Nanobody designs against a Gallaecimonas pentaromativorans response regulator

Target, a response regulator transcription factor or one domain of it: MSTPSLVAIVDDEAPIRAALNSLVRVLGYQAVEFDCAEAFLASAAYSHSQCQCLIVDVQMPGMSGLELLDKLKNEANPLPVIIISAHFESKTKQKPDGALCMLSKPFSAEQMIACLDEALSA

Starting nanobody: QVQLQESGGGLVQPGGSLRLSCAASGLSSKPIIMSWYRQAPGKERELVATTRLRRDSTQYADSVKGRFTISRDNAKNTVSLQMNSLKPEDTAVYYCNLITFEYFELEPYWGQGTQVTVSS

Structure prediction before any mutation:
């Protein structure tokens, strides 16, 4: 039997991070949490390419989600990245280069499921 | 107000078939998980079948694989369980369970249960 896909979740807000973990797990995937981009970059999920999708918040202390995305892009890392952002930023409607999806909080489960399906379907 | 309406239970002979249905009303969002659980007298409630709001994501208890089929109609928020080759061991109250995700919260909803009795 194949191992369920692993989704990395990077968000500095503990309640949001926990909610995303729960959603990812009830959808049948595995999840791993990080409270900052630097923690993800120090992890085996990154260094050993153990995750198949990254969900990252834009605004975090330290390295932002966009800076993390740029780092992965500059490394030619094929990891699918789902950017999530605060709804105050809805006026900037451009999906960042290299991201698979961009979702505004609060997003529907259907929006996240569509992104995860694209990232993990093959 | 969310309400789950289960139907399709009843008495059937071994080897027979039944189709359970559960329809939800009052939901503000599409359920991300739809499941059937069952509870036989004196036993703990167990998962029978589950389907997720993602392509080709179904799971069955080992005891029902190949005999039961879960299906859902997302437009009507309805989940069904086709039960074939029924055995006395399948006798239980069957419960519909739906899970939604709104405002970063998972919310479960449970039906009242429908009795399935398989008697020789």
């Amino acid at each position: 039997m194949s191992t369920p896909s692993l989704v990395a979740i990077v968000d500095d807000e503990a309640p949001i991070r926990a909610a995303l973990n729960s959603l990812v797990r009830v959808l049948g995937y595995q999840a791993v949490e990080f409270d900052c981009a630097e923690a993800f970059l120090a992890s085996a999920a990154y260094s050993h390419s153990q995750c198949q999708c990254l969900i990252v918040d834009v605004q975090m202390p330290g390295m932002s989600g966009l800076e993390l995305l740029d780092k992965l892009k500059n490394e030619a890392n094929p990891l699918p990245v789902i950017i999530i952002s605060a709804h105050f930023e809805s006026k900037t409607k451009q999906k960042p280069d290299g991201a698979l999806c961009m979702l505004s909080k609060p997003f529907s489960a259907e929006q996240m499921i569509a992104c995860l399906d694209e990232a993990l379907s093959a | 107000q969310v309400q789950l309406q289960e139907s399709g239970g009843g008495l059937v002979q071994p080897g027979g078939s039944l189709r359970l249905s559960c329809a939800a009303s009052g939901l503000s969002s599409k359920p991300i998980i739809m499941s059937w659980y069952r509870q036989a007298p004196g036993k703990e409630r167990e998962l029978v079948a589950t389907t997720r709001l993602r392509r080709d994501s179904t799971q069955y208890a080992d005891s029902v694989k190949g005999r039961f089929t879960i299906s859902r109609d997302n437009a009507k928020n309805t989940v069904s369980l086709q039960m074939n080759s029924l055995k006395p061991e399948d006798t239980a109250v069957y419960y519909c369970n739906l899970i939604t995700f709104e405002y970063f919260e998972l919310e479960p909803y449970w039906g009242q249960g429908t009795q399935v009795t398989v008697s020789s």

The site is largely hydrophobic. It comprises the target's helical residues from I16 to L27 and from A109 to S121, together with loop residues G28, Y29 and K105 to F107. Residues are numbered sequentially along each chain, not by an antibody scheme. Every structure, gain and loss described here is a computational estimate rather than a measurement. Each design changes the parent sequence, the best nanobody so far.

The first design, I33V/R54L, is predicted to boost binding. In CDR1, the smaller V33 keeps the contact with target V26. In CDR2, L54 gives up arginine's hydrogen bond to the target's L27 backbone, but stays against L27 and Y29 and also reaches I113 and D117. The wider packing may help, though neither change is tested alone. This becomes the parent sequence.

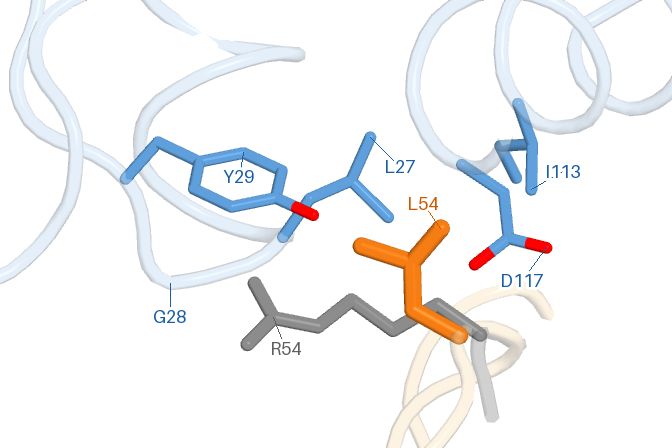
R54L beside target L27, Y29, I113 and D117, with the old side chain gray, the new one orange and target residues blue. These views use one predicted model apiece and draw its polar contacts as dashes; the text goes by what most predictions agree on, which may be fewer bonds.

V33D/R52K/L54M is predicted to diminish binding sharply. No reliable bound arrangement emerges. Aspartate would put a charge against target V26, and lysine may not reproduce the hydrogen bond from R52 to that residue's backbone. Either could contribute, as could the methionine.

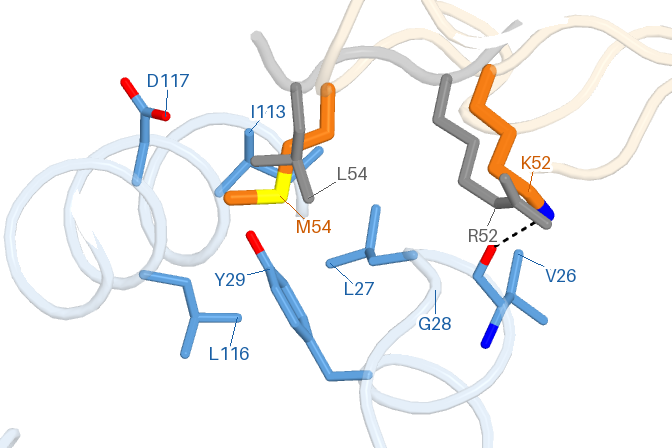
L54M and R52K with target V26 to Y29, I113 and D117.

V33E/L53I also gives a large predicted loss. The nanobody cannot be placed with confidence. In the parent sequence, V33 rests on target V26 and L53 on target I113, so a charge at the first hydrophobic contact or altered branching at the second may be responsible.

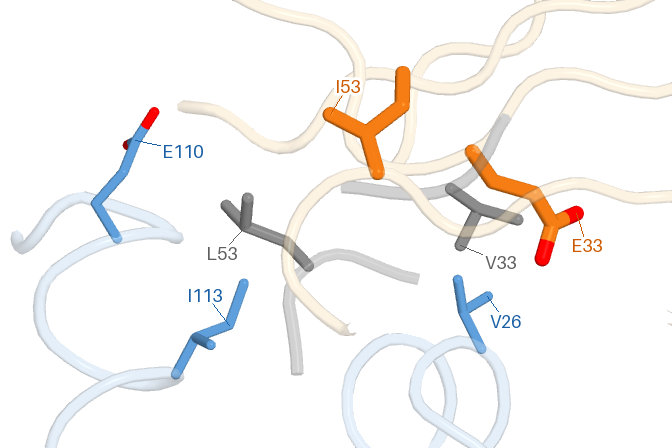
V33E and L53I near target V26, E110 and I113.

L53N/L54F is predicted to diminish binding. The polar N53 loses leucine's hold on target I113, while F54 keeps L27, Y29 and I113 but no longer meets D117. The aromatic ring apparently does not make up for the lost packing.

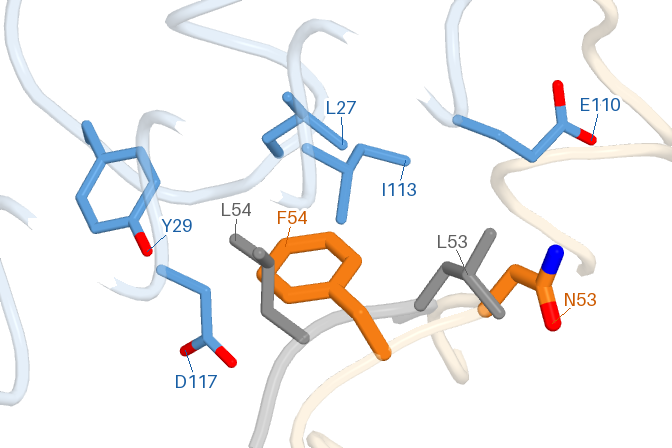
L54F and L53N among target L27, Y29, E110, I113 and D117.

F101N, in CDR3, brings a large predicted loss. The parent's phenylalanine lies against target L23 and A109, and with asparagine the binding mode becomes uncertain. A small amide is probably a poor cover for this nonpolar patch.

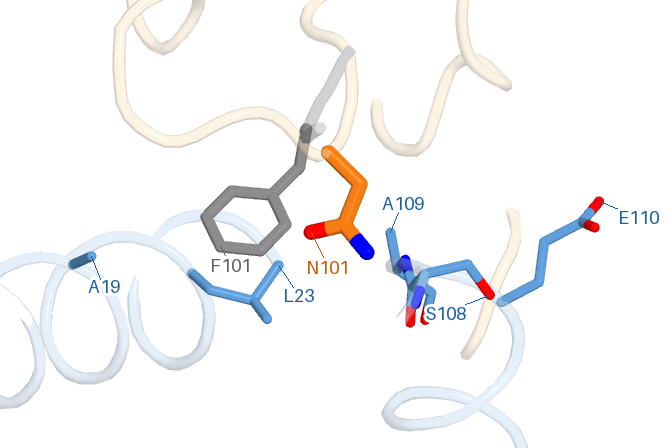
F101N, laid onto the earlier design's pose, near target A19, L23 and A109.

L53F/L106Y is predicted to diminish binding greatly. Aromatic rings replace the leucines that sit on target I113 and, from CDR3, on target S22 and V26. Crowding is plausible, but there is no dependable complex in which to check it.

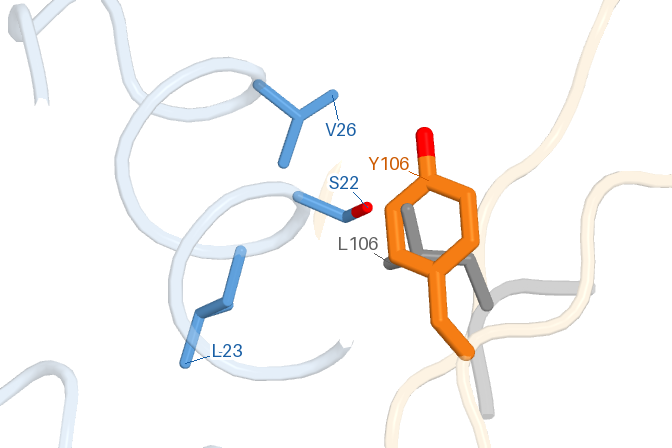
L106Y beside target S22, L23 and V26.

K30L/L54R yields a predicted gain. In CDR1, L30 trades a salt bridge with target E110 for simple packing on the same residue. The restored R54 leaves I113 and D117 but recovers its hydrogen bond to the L27 backbone, and the backbone of binder R55 now bonds to target D117. These bonds may explain the gain, though position 54 has now moved both ways in improved designs, each time with another change. Both changes enter the parent sequence.

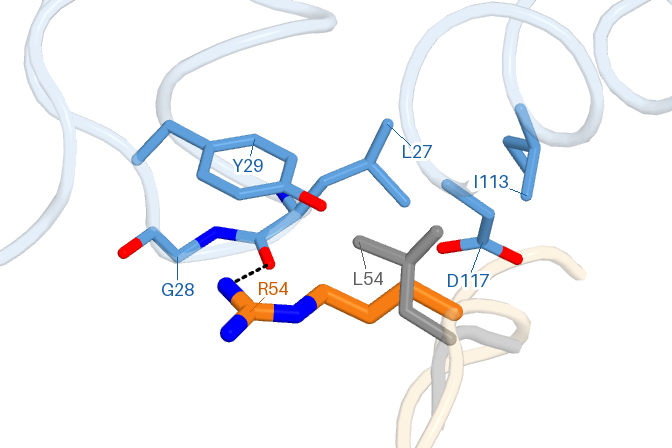
L54R with target L27, G28, Y29, I113 and D117.

With L106W, the predicted loss is large. Leucine fits against target S22 and V26, whereas tryptophan leaves the nanobody without a convincing placement. The indole is probably too bulky for this helix face, which would also fit the earlier design containing Y106.

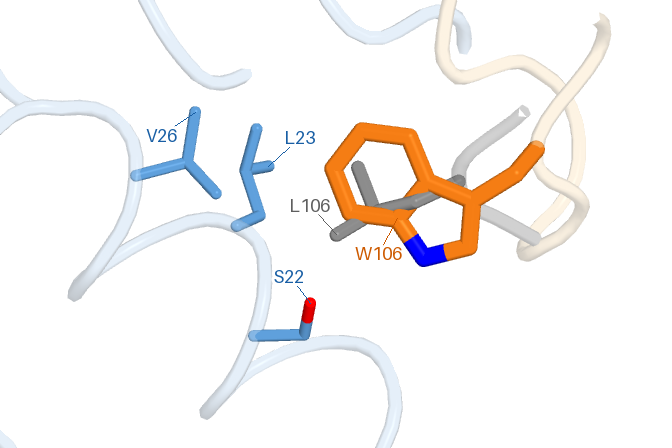
L106W next to target S22, L23 and V26.

S29V is predicted to boost binding. Neither serine nor valine at this CDR1 position makes a lasting contact with the target, so the contacts do not explain the result. V29 is carried forward.

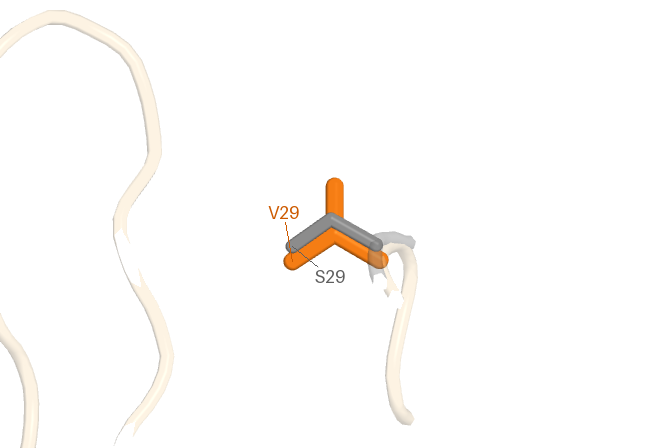
S29V, with no target residue close enough to be drawn.

L30V/F104R produces a large predicted loss. Position 30 only grazes target E110 with either side chain. In CDR3, however, F104 nestles among target I16, A19, L20, K105, P106 and F107, and arginine retains only I16. Binder F101 picks up A19 and binder Y103 picks up F107, but vacating this largely hydrophobic pocket is the likely cost.

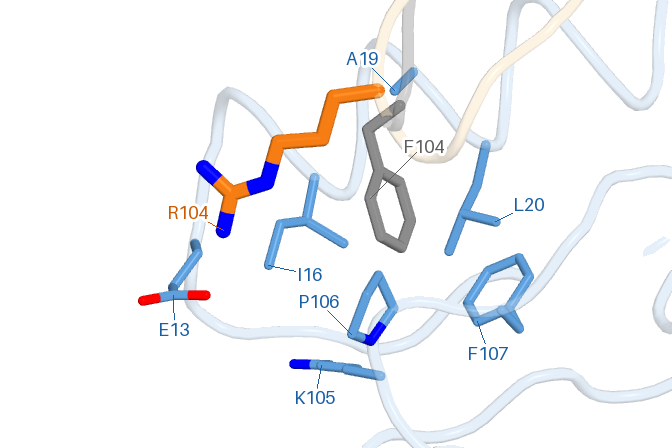
F104R among target I16, A19, L20 and K105 to F107.

R54S/I99M is predicted to diminish binding. Serine loses the bond to the target's L27 backbone and the packing on L27 and Y29, and merely brushes I113 and D117. Binder R55 bonds to the backbone of D117 instead of through its own backbone, and binder F101 adds target A19. Position 99 in CDR3 stays marginal to target V26, so the shortened side chain at 54 is the likelier cause.

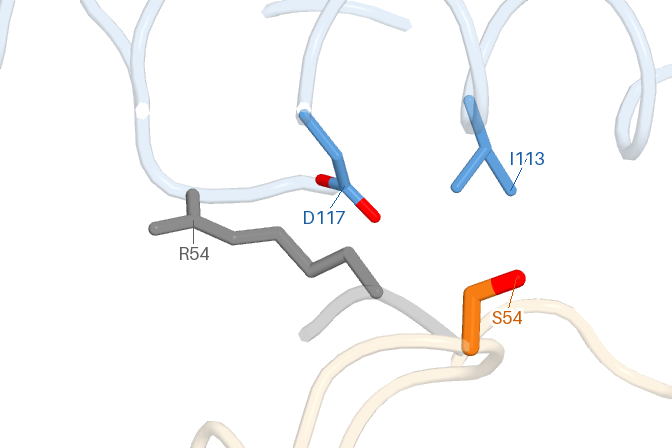
R54S near target I113 and D117, with the old binder laid onto the new pose.

I32V/Y103D/F104Y leaves predicted binding about unchanged. In CDR1, V32 loosens isoleucine's packing on target V26, L27 and I113, and D103 loses tyrosine's contact with target P106. Y104 keeps I16, A19, P106 and F107, though not L20 or K105, while binder F101 gains A19. The pocket seems to accept another aromatic ring, but opposing effects could be cancelling. The parent sequence stays as it is.

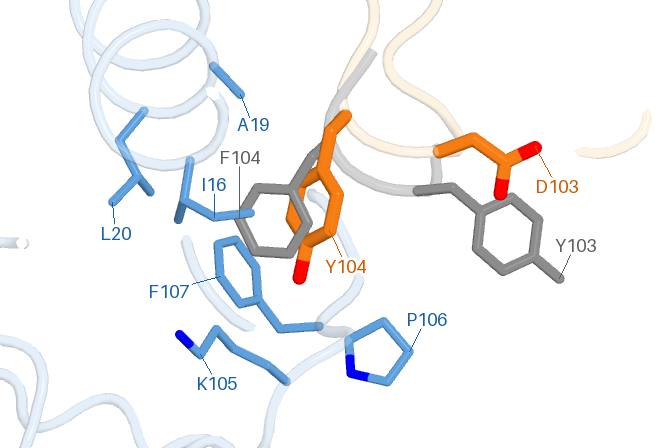
F104Y and Y103D with target I16, A19, L20 and K105 to F107.

For R54L/F104E, a large loss is predicted. Of the target pocket, E104 reaches only P106, although binder F101 picks up F107. L54 meets target Y29 and I113 but not L27, and binder R55 lets go of D117. Since L54 appears in an earlier gain, the charge at 104 is the stronger suspect.

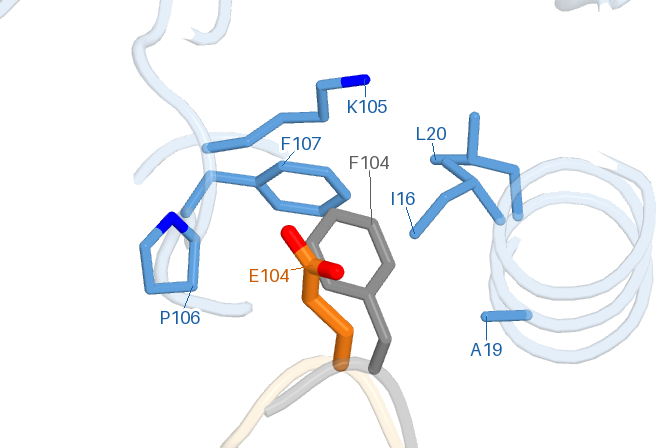
F104E beside target I16, A19, L20 and K105 to F107.

L53I/D56T is predicted to diminish binding markedly. I53 keeps target I113 but loses E110, and position 56 has no stable contact before or after. Nearby, binder R54 comes off target L27 and the backbone bond from binder R55 to D117 disappears. This suggests a shift in CDR2, which either change could cause.

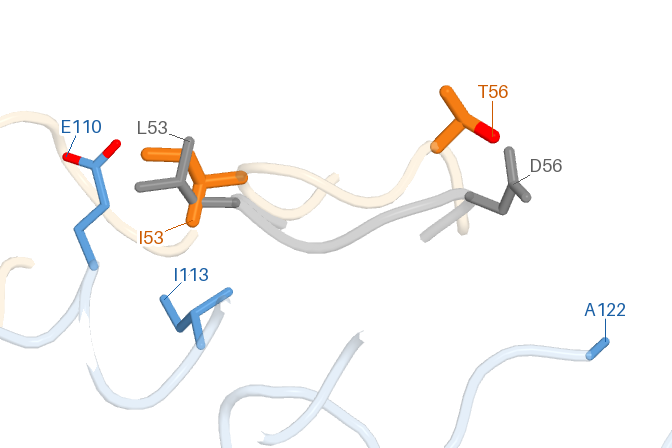
L53I and D56T near target E110, I113 and A122.

F101L gives a large predicted loss. Leucine is hydrophobic, yet no credible complex results when it replaces the ring on target L23 and A109. Taken with F101N, this suggests that phenylalanine's size or flat shape matters as well as its nonpolar character.

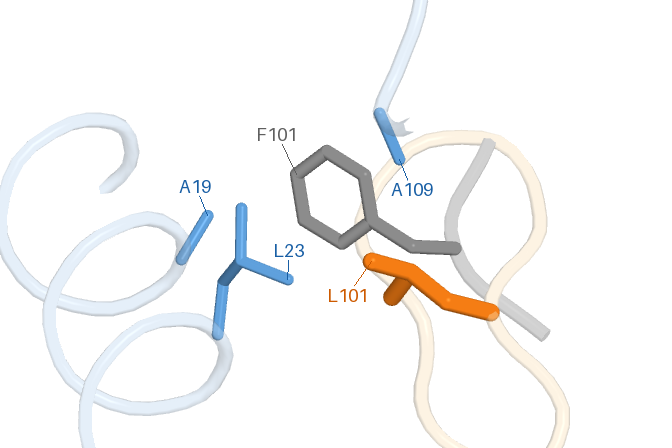
F101L with target A19, L23 and A109.

I32V/S57G/F104Y is predicted to boost binding. V32 again only skims the target, and Y104 again sits on I16, A19, P106 and F107. In CDR2, G57 drops serine's faint contact with target L27, and binder R55 adds a hydrogen bond to the D117 backbone. Compared with the neutral I32V/Y103D/F104Y, this design keeps Y103 and adds glycine, so the difference could come from the retained tyrosine or from a more flexible loop. All three changes are kept.

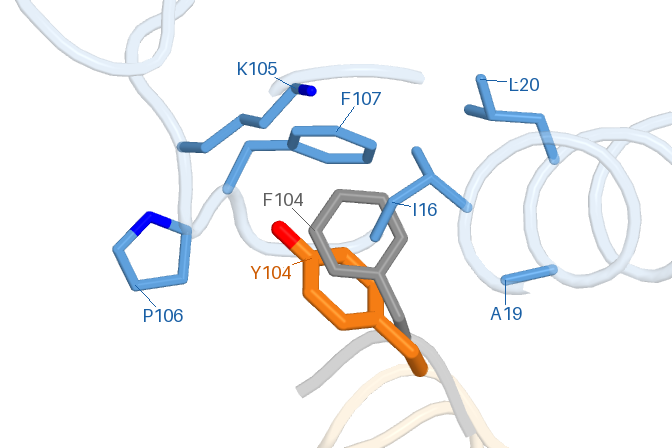
F104Y among target I16, A19, L20 and K105 to F107.

This last design is the best overall, with a confidently modelled interface and a large predicted gain over the start. It carries S29V/K30L/I32V/I33V/S57G/F104Y.

Final nanobody: QVQLQESGGGLVQPGGSLRLSCAASGLSVLPVVMSWYRQAPGKERELVATTRLRRDGTQYADSVKGRFTISRDNAKNTVSLQMNSLKPEDTAVYYCNLITFEYYELEPYWGQGTQVTVSS

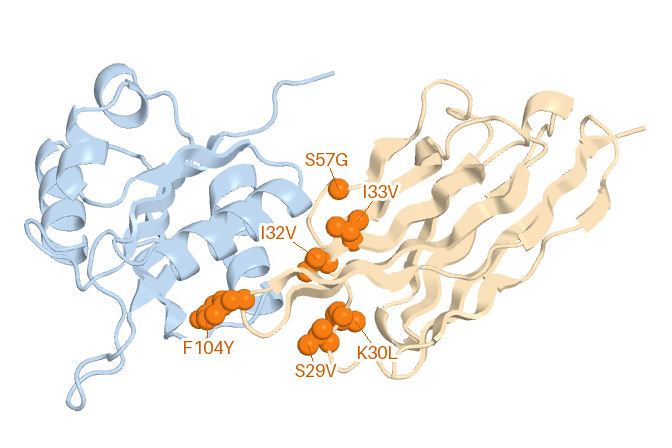
The final complex, with the target pale blue, the binder pale orange and side chains that differ from the start as orange spheres.

For this target, the predictions favor two aromatic anchors in CDR3: phenylalanine at 101 over target A19, L23 and A109, and phenylalanine or tyrosine at 104 against target I16, A19, P106 and F107. Around them, they favor moderate aliphatic side chains, with the binder's V33, I99 and L106 on target V26 and its L53 on target I113. In CDR2, the favored R52 and R54 bond to the target backbone at V26 and L27, R54 also bonds to Y29, and R55 holds D117. Leucine at 54 appears workable too, and a salt bridge from position 30 to target E110 seems dispensable.

The clearest things to avoid, by these predictions, are asparagine or leucine at 101 and tryptophan at 106. Charges at 33 or 104, replacements for L53, lysine at 52 and serine at 54 also accompany predicted losses, though only in combination with other changes.